Scientist: How does a nanobody grip a surface crowded with carboxylates, which are already well served by water, and interspersed with hydrophobic side chains? That is the problem posed by this site on a DUF7417 domain-containing protein.

The target is: MSRMGELVIDMISYESGELDSDDAMDLFATLIKSGMAWTLQGDYGRTARALIDRGLIDEDGDITPLVLEVDWL

The starting nanobody is: EVQLVESGGGVVQPGGSLRLSCAASGFTISENSMYWYRQAAGIERELIARISSKGTIVYVDSVKGRFTISRDNSENTMYLQMNSLRAEDTGLYYCAKKLGGLLGEPGIKIWGQGTLVTVSS

Folding the sequences together gives this model.
Amino acid sequence: MSRMGELVIDMISYESGELDSDDAMDLFATLIKSGMAWTLQGDYGRTARALIDRGLIDEDGDITPLVLEVDWL
Amino acid sequence: EVQLVESGGGVVQPGGSLRLSCAASGFTISENSMYWYRQAAGIERELIARISSKGTIVYVDSVKGRFTISRDNSENTMYLQMNSLRAEDTGLYYCAKKLGGLLGEPGIKIWGQGTLVTVSS
Repeated sequence: MSRMGELVIDMISYESGELDSDDAMDLFATLIKSGMAWTLQGDYGRTARALIDRGLIDEDGDITPLVLEVDWL
Repeated sequence: EVQLVESGGGVVQPGGSLRLSCAASGFTISENSMYWYRQAAGIERELIARISSKGTIVYVDSVKGRFTISRDNSENTMYLQMNSLRAEDTGLYYCAKKLGGLLGEPGIKIWGQGTLVTVSS
């Protein structure tokens, strides 16, 4: 399976509520690094911004150690 | 049945190294988020490292640069390489997998028995 195909499957799973929280964090890190978070539908941009504002993912799209200290809703 | 068995603990001097193993059965480790915890006497277990199903690794700051998670999928085993050990690393080390844990729903952890690491001079 291609890297883009894996990304699309994860997005479908996220949108249907079937993606686990660790995998969702990985998805958003990828979307932020690629810039796609800001070009997809608005929920992606809002969620990506919230993760950055909470310090769970940094502005470069790297997951921070804070994810080990908090539960993700 | 899902089981996790930790091994590789022992007594080492400060600055020493140990490699812990987490042998899994009843599930495939590469398809799951896997975790390392440790517990010092009188303290609650603390999560120290995670590797996601995609292979994304996160460490707490106190072990970052000294500890390394890895997996051997052919042996269905996760490892924790611990270098530059300190007295404060002494404790019982557990591996865990998450059961459940979709968005909006907390998962639960399934634990091994633990392996003891003692760092003393």

Colleague: Nothing here is measured; structures and binding outcomes alike are computed. At the start, the binder's CDR1 and CDR2 loops face target Asp10, Asp22, Asp23 and Asp26, while CDR3 reaches target Ser21 and Trp72. Each variant is compared with the baseline, the best design so far.

Scientist: What do Lys54Ala and Val58Leu do in CDR2?

Colleague: Predicted affinity falls, so neither is kept. Alanine cannot make Lys54's salt bridge to target Asp10, and leucine adds bulk beside target Pro65, Val67 and Leu68. The variant has no reliable placement, and either swap could be responsible.

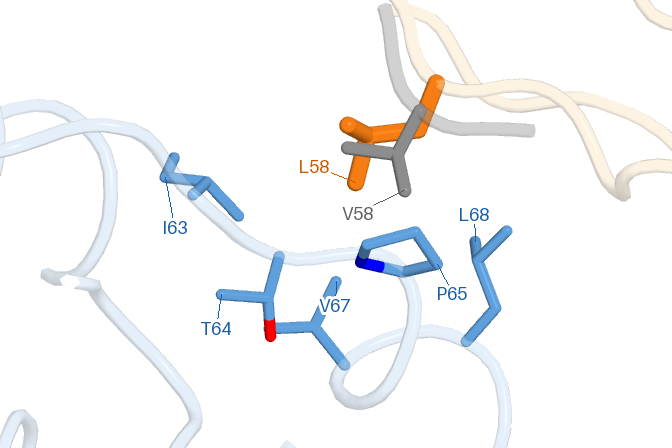
Val58Leu near target Pro65, Val67 and Leu68, with the old side chain gray, the new one orange and target residues blue. Dashes in these pictures mark polar contacts in a single prediction; the text goes by what most predictions agree on, which may be fewer bonds.

Scientist: And Gly101Ser, in CDR3?

Colleague: Predicted affinity holds about level, and the baseline stays. Serine keeps the backbone hydrogen bond with target Ser21 and adds bonds to target Asp20 and Ser21. These may merely replace bonds to water.

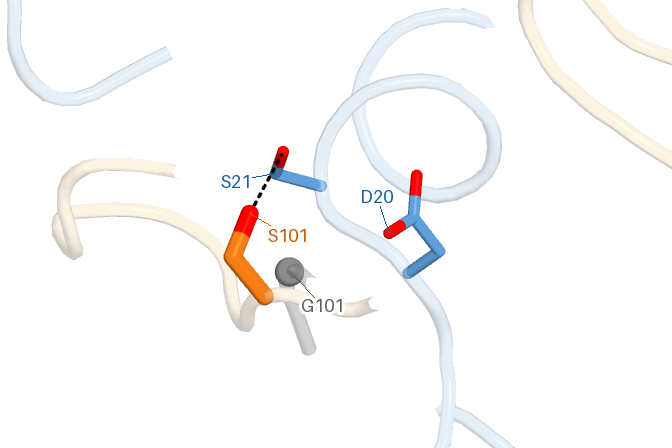
Gly101Ser beside target Asp20 and Ser21.

Scientist: What about Ser33Asp and Tyr35Pro in CDR1, with Ser53Asp and Lys54Gly in CDR2?

Colleague: Predicted affinity falls sharply, and no dependable complex emerges. The original residues hydrogen-bond to target Asp22 and Asp23 and pair with its Asp10. The new carboxylates probably repel that patch, and proline may distort the binder's strand.

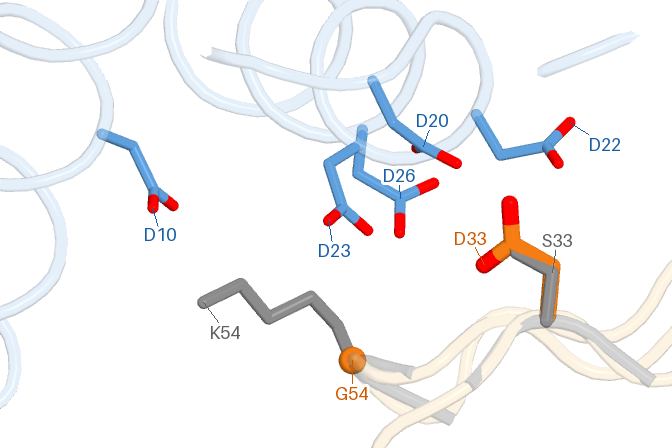
Ser33Asp and Lys54Gly laid onto the earlier pose, near target Asp10, Asp22, Asp23 and Asp26.

Scientist: Suppose Ser52Gly in CDR2 joins Gly101Asn in CDR3?

Colleague: That brings a large fall in predicted affinity. Glycine removes the hydroxyl that bonds to target Asp26, while asparagine might crowd the backbone contact with target Ser21, though the binding geometry is uncertain.

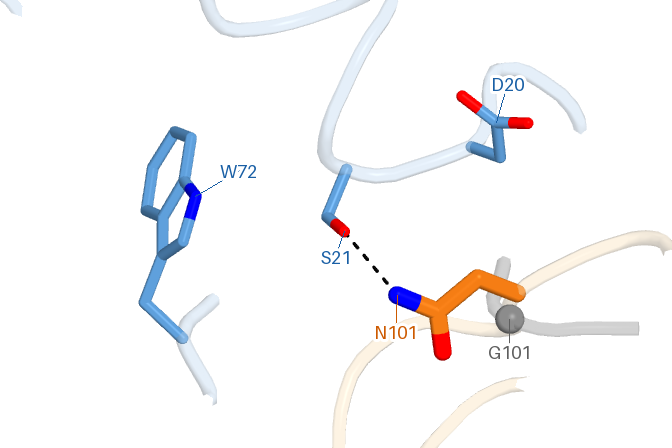
Gly101Asn near target Asp20, Ser21 and Trp72.

Scientist: How does Ser53Arg fare in CDR2?

Colleague: Predicted affinity rises, making this the baseline. Serine hydrogen-bonds to target Asp23, whereas the longer, positive arginine forms salt bridges with both target Asp10 and Asp23. That apparently outweighs the bridges lost between binder Arg50 and target Asp26, and binder Lys98 and target Asp20.

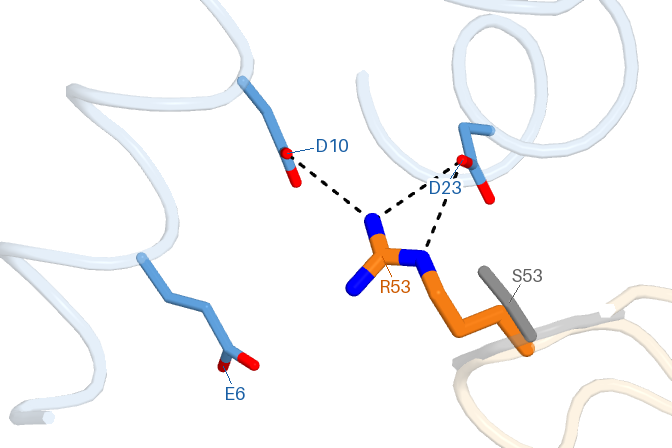
Ser53Arg near target Glu6, Asp10 and Asp23.

Scientist: What of Arg50Lys and Arg53Trp in CDR2, plus Gly100Val and Gly104Ala in CDR3?

Colleague: Predicted affinity falls steeply, with no trustworthy pose. Tryptophan cannot replace Arg53's salt bridges, and lysine may meet target Asp22 less well than Arg50. Replacing the glycines, which only graze the target, could also constrain the loop.

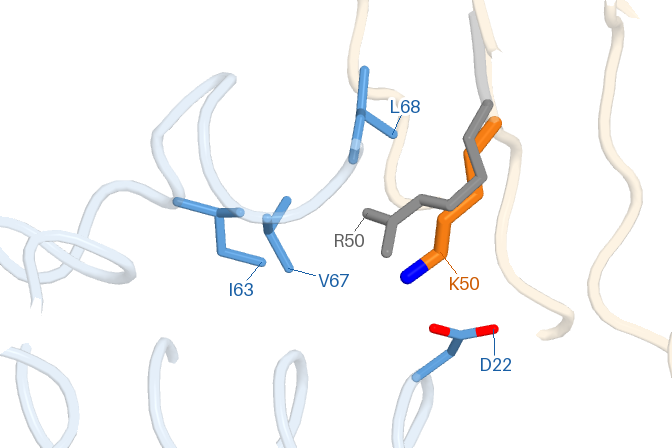
Arg50Lys near target Asp22, Ile63, Val67 and Leu68.

Scientist: What does Ser52Gly do alone?

Colleague: It lowers predicted affinity. The hydrogen bond to target Asp26 disappears, as do those from binder Thr56 to that aspartate and from binder Ser33 to target Asp22. The hydroxyl seems to support a wider network.

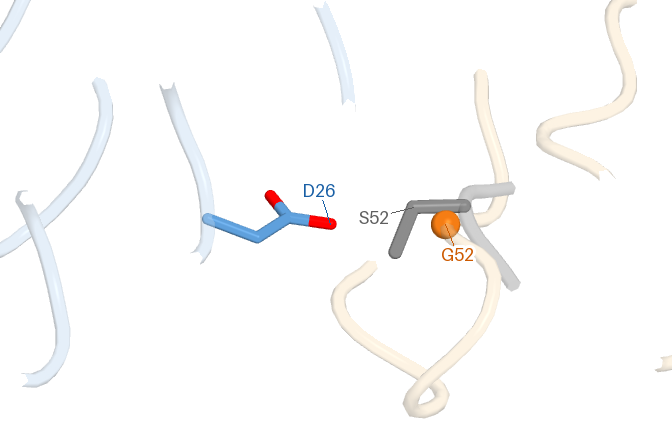
Ser52Gly beside target Asp26.

Scientist: Take Thr28Ile in CDR1, Ser52Thr in CDR2, and Leu102Gly and Gly104Phe in CDR3. What happens?

Colleague: Predicted affinity is essentially unchanged, so none carries forward. Phe104 settles against target Leu51, Arg54 and Trp72, and Thr52 keeps the bond to target Asp26. However, Leu102's packing with target Glu18 and Asp20 goes, as does the backbone bond to target Ser21, so gains and losses may cancel. Binder position 28 makes no lasting contact either way.

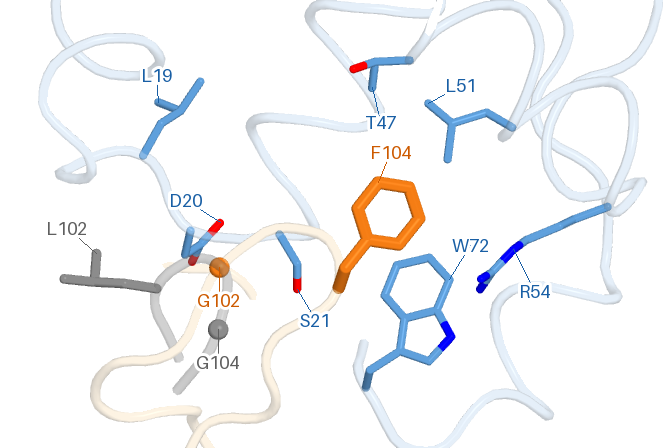
Leu102Gly and Gly104Phe near target Asp20, Ser21, Leu51, Arg54 and Trp72.

Scientist: And Arg53Ser and Lys54Ser, with Leu102Gly and Gly107Asn in CDR3?

Colleague: Here predicted affinity falls. The serines hydrogen-bond to target Asp23 and Asp26, and Asn107 newly reaches target Asp71. These neutral bonds probably cannot repay the missing CDR2 salt bridges and leucine packing.

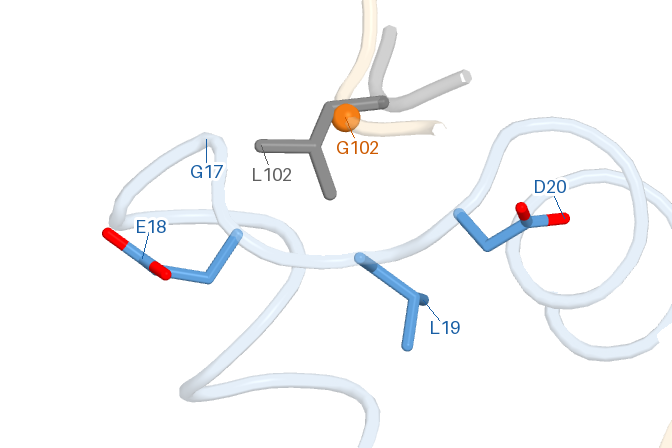
Leu102Gly beside target Gly17, Glu18, Leu19 and Asp20.

Scientist: What comes of pairing Ser33Ala with Gly104Phe?

Colleague: Predicted affinity rises, and both swaps enter the baseline. Ala33 gives up a hydrogen bond but still rests against target Asp22. Where glycine only brushes target Trp72, Phe104 covers it along with target Leu51 and Arg54. Burying that surface plausibly helps, although neither swap is isolated.

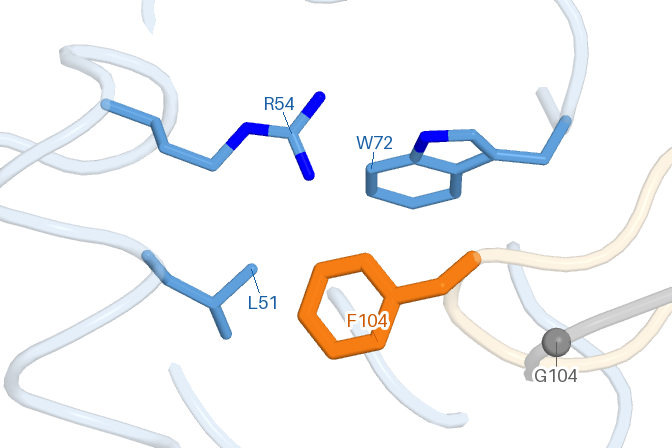
Gly104Phe near target Leu51, Arg54 and Trp72, with the old binder laid onto the new pose.

Scientist: How about Tyr35His, Ser52Thr, Val58Thr and Gly101Ala, across all three loops?

Colleague: There is a large rise in predicted affinity, and this becomes the baseline. His35, Thr52 and Ala101 preserve the hydrogen bonds to target Asp22, Asp26 and Ser21, respectively, with Thr52 adding packing. Thr58 retains target Leu68 but releases Pro65 and Val67. Binder Arg50 now lies against target Leu68 and Leu73, and binder Pro106 against target Trp72. This suggests a better overall fit, with no single swap earning the credit.

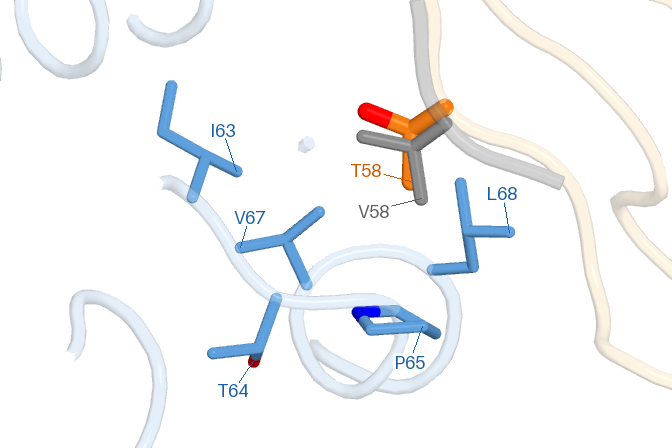
Val58Thr near target Pro65, Val67 and Leu68.

Scientist: What if Ala33Ser, His35Tyr, Thr52Ser and Phe104Gly restore those starting residues?

Colleague: Predicted affinity falls. Hydrogen bonds to target Asp22 and Asp26 persist, and Gly104 gains a backbone bond with target Leu73. The lost packing from Phe104's ring and Thr52 may matter more.

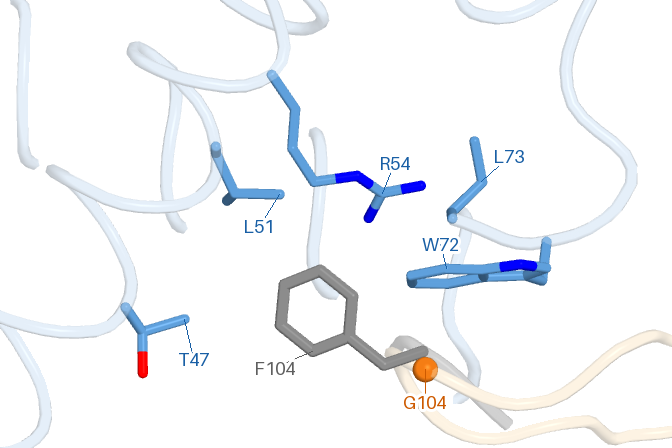
Phe104Gly near target Leu51, Arg54, Trp72 and Leu73.

Scientist: What does Glu105Thr do in CDR3?

Colleague: Predicted affinity hardly moves, so glutamate stays. Either residue only skims target Trp72. Removing a negative charge seems to offer little at this peripheral position.

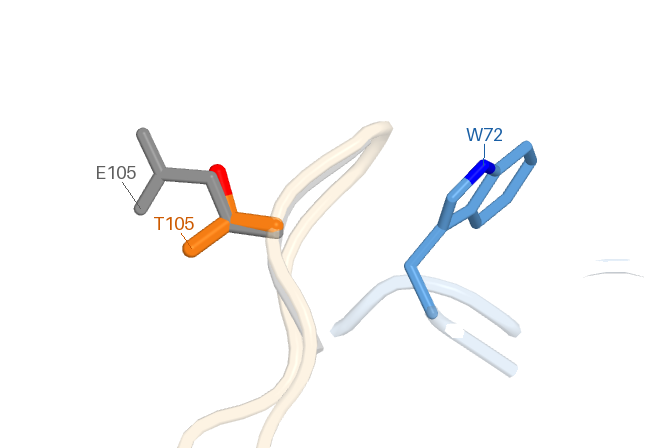
Glu105Thr beside target Trp72.

Scientist: And Arg53Ser together with Phe104Gly?

Colleague: Predicted affinity falls a long way. The salt bridges to target Asp10 and Asp23 give way to a hydrogen bond with Asp23, and the ring's packing vanishes. Binder Leu103 and Pro106 lose contacts too, so two separate anchors probably weaken together.

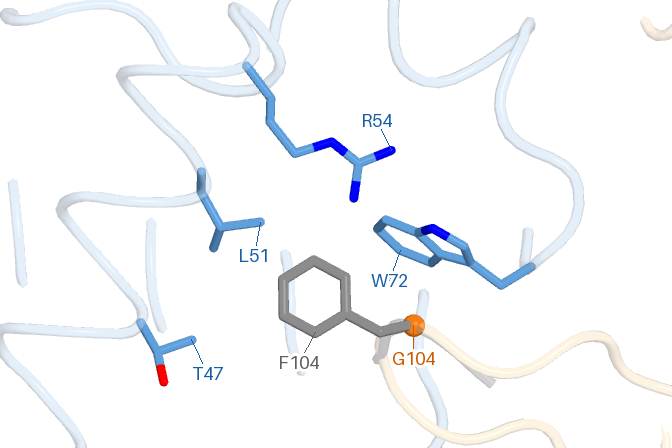
Phe104Gly near target Thr47, Leu51, Arg54 and Trp72.

Scientist: What about His35Met in CDR1 with Lys98Glu in CDR3?

Colleague: The fall in predicted affinity is severe. Methionine loses histidine's contacts with target Asp22 and Leu73. Glutamate forfeits lysine's salt bridges to target Asp20 and Asp22 and probably repels them, though the two swaps' effects cannot be separated.

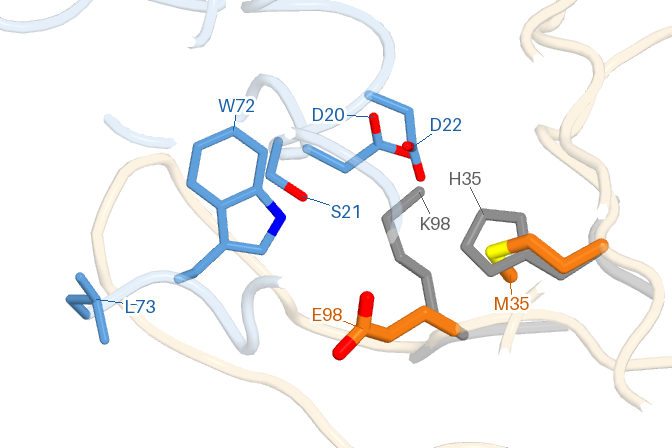
Lys98Glu and His35Met near target Asp20, Ser21, Asp22, Trp72 and Leu73.

Scientist: How does Pro106His behave in CDR3?

Colleague: Predicted affinity falls. Proline nestles against target Asp71 and Trp72, while histidine finds no stable partner. Binder Ala101 also loses its backbone bond to target Ser21, suggesting that proline's rigid ring helps shape the loop.

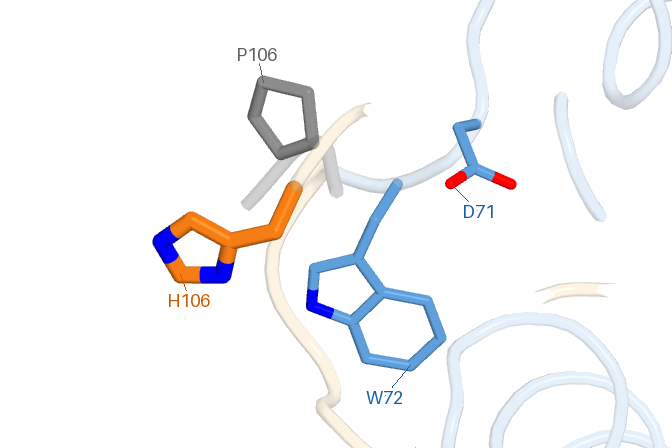
Pro106His beside target Asp71 and Trp72.

Scientist: And Thr52Tyr, in CDR2?

Colleague: It reduces predicted affinity. Tyrosine touches target Asp22, Met25, Asp26 and Ile63 but lacks threonine's hydrogen bond to Asp26, and binder His35 and Thr56 lose their hydrogen bonds as well. As with glycine, the likely problem is having no hydroxyl close to the backbone.

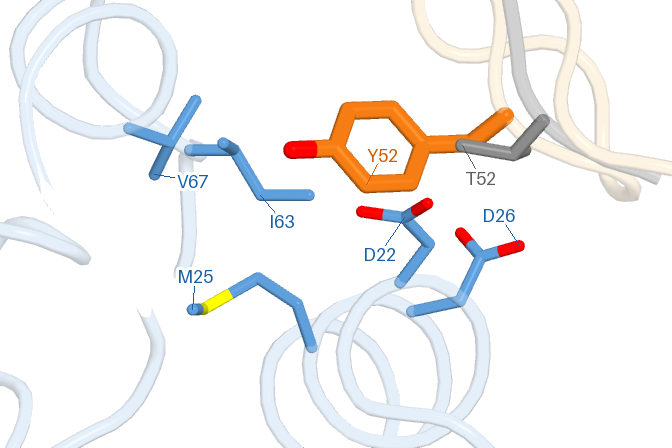
Thr52Tyr near target Asp22, Met25, Asp26 and Ile63.

Scientist: What follows from Arg53Ser, Thr58Leu, Ala101Gly and Phe104Gly?

Colleague: Predicted affinity falls heavily, and the baseline stands. Leu58 still meets target Leu68, and Gly101 still bonds to target Ser21. The missing Arg53 bridges and Phe104 packing are the likelier cause, since those two swaps produce a large predicted fall without the others.

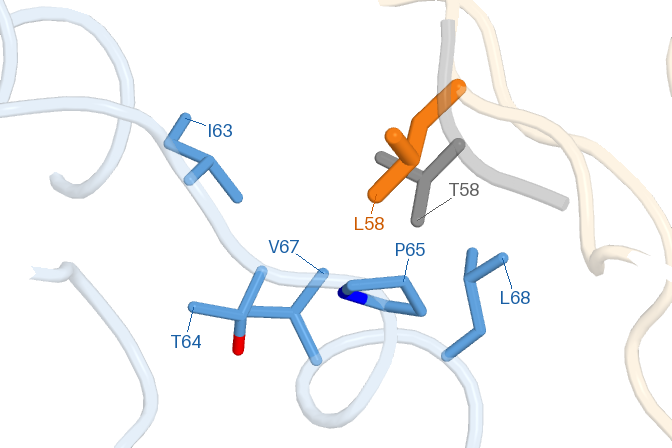
Thr58Leu near target Pro65, Val67 and Leu68.

Scientist: Which design comes out best overall?

Colleague: The one carrying Ser33Ala, Tyr35His, Ser52Thr, Ser53Arg, Val58Thr, Gly101Ala and Gly104Phe. Its predicted affinity is far above the start's, and its interface is modelled with confidence.

Its sequence is: EVQLVESGGGVVQPGGSLRLSCAASGFTISENAMHWYRQAAGIERELIARITRKGTITYVDSVKGRFTISRDNSENTMYLQMNSLRAEDTGLYYCAKKLGALLFEPGIKIWGQGTLVTVSS

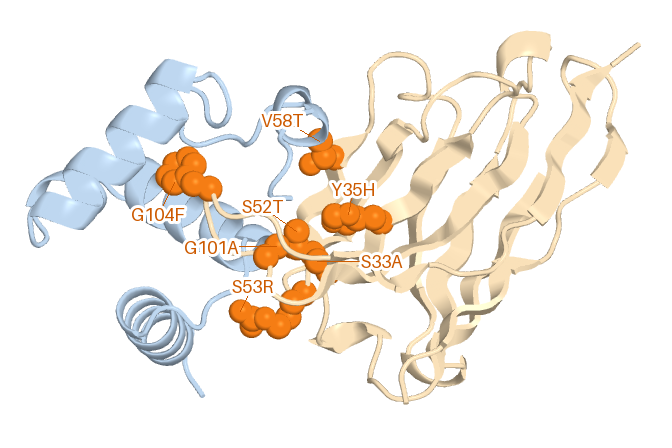
The final complex, with the target pale blue, the binder pale orange and side chains that differ from the start as orange spheres.

Scientist: So what does this target want from a binder?

Colleague: The predictions favor positive side chains at binder positions 50, 53, 54 and 98, facing target Asp10, Asp20, Asp22 and Asp23, with the clearest evidence for Arg53. They favor a hydrogen-bonding residue at binder position 35 for target Asp22, and a short hydroxyl side chain at 52, alongside Thr56, for target Asp26. In CDR3 they favor hydrophobic packing by Leu103, Phe104 and Pro106 around target Leu51 and Trp72, though Phe104 is only ever changed alongside other residues. They argue against acids facing the aspartates, glycine or tyrosine at binder position 52, and trading salt bridges or buried surface for neutral hydrogen bonds.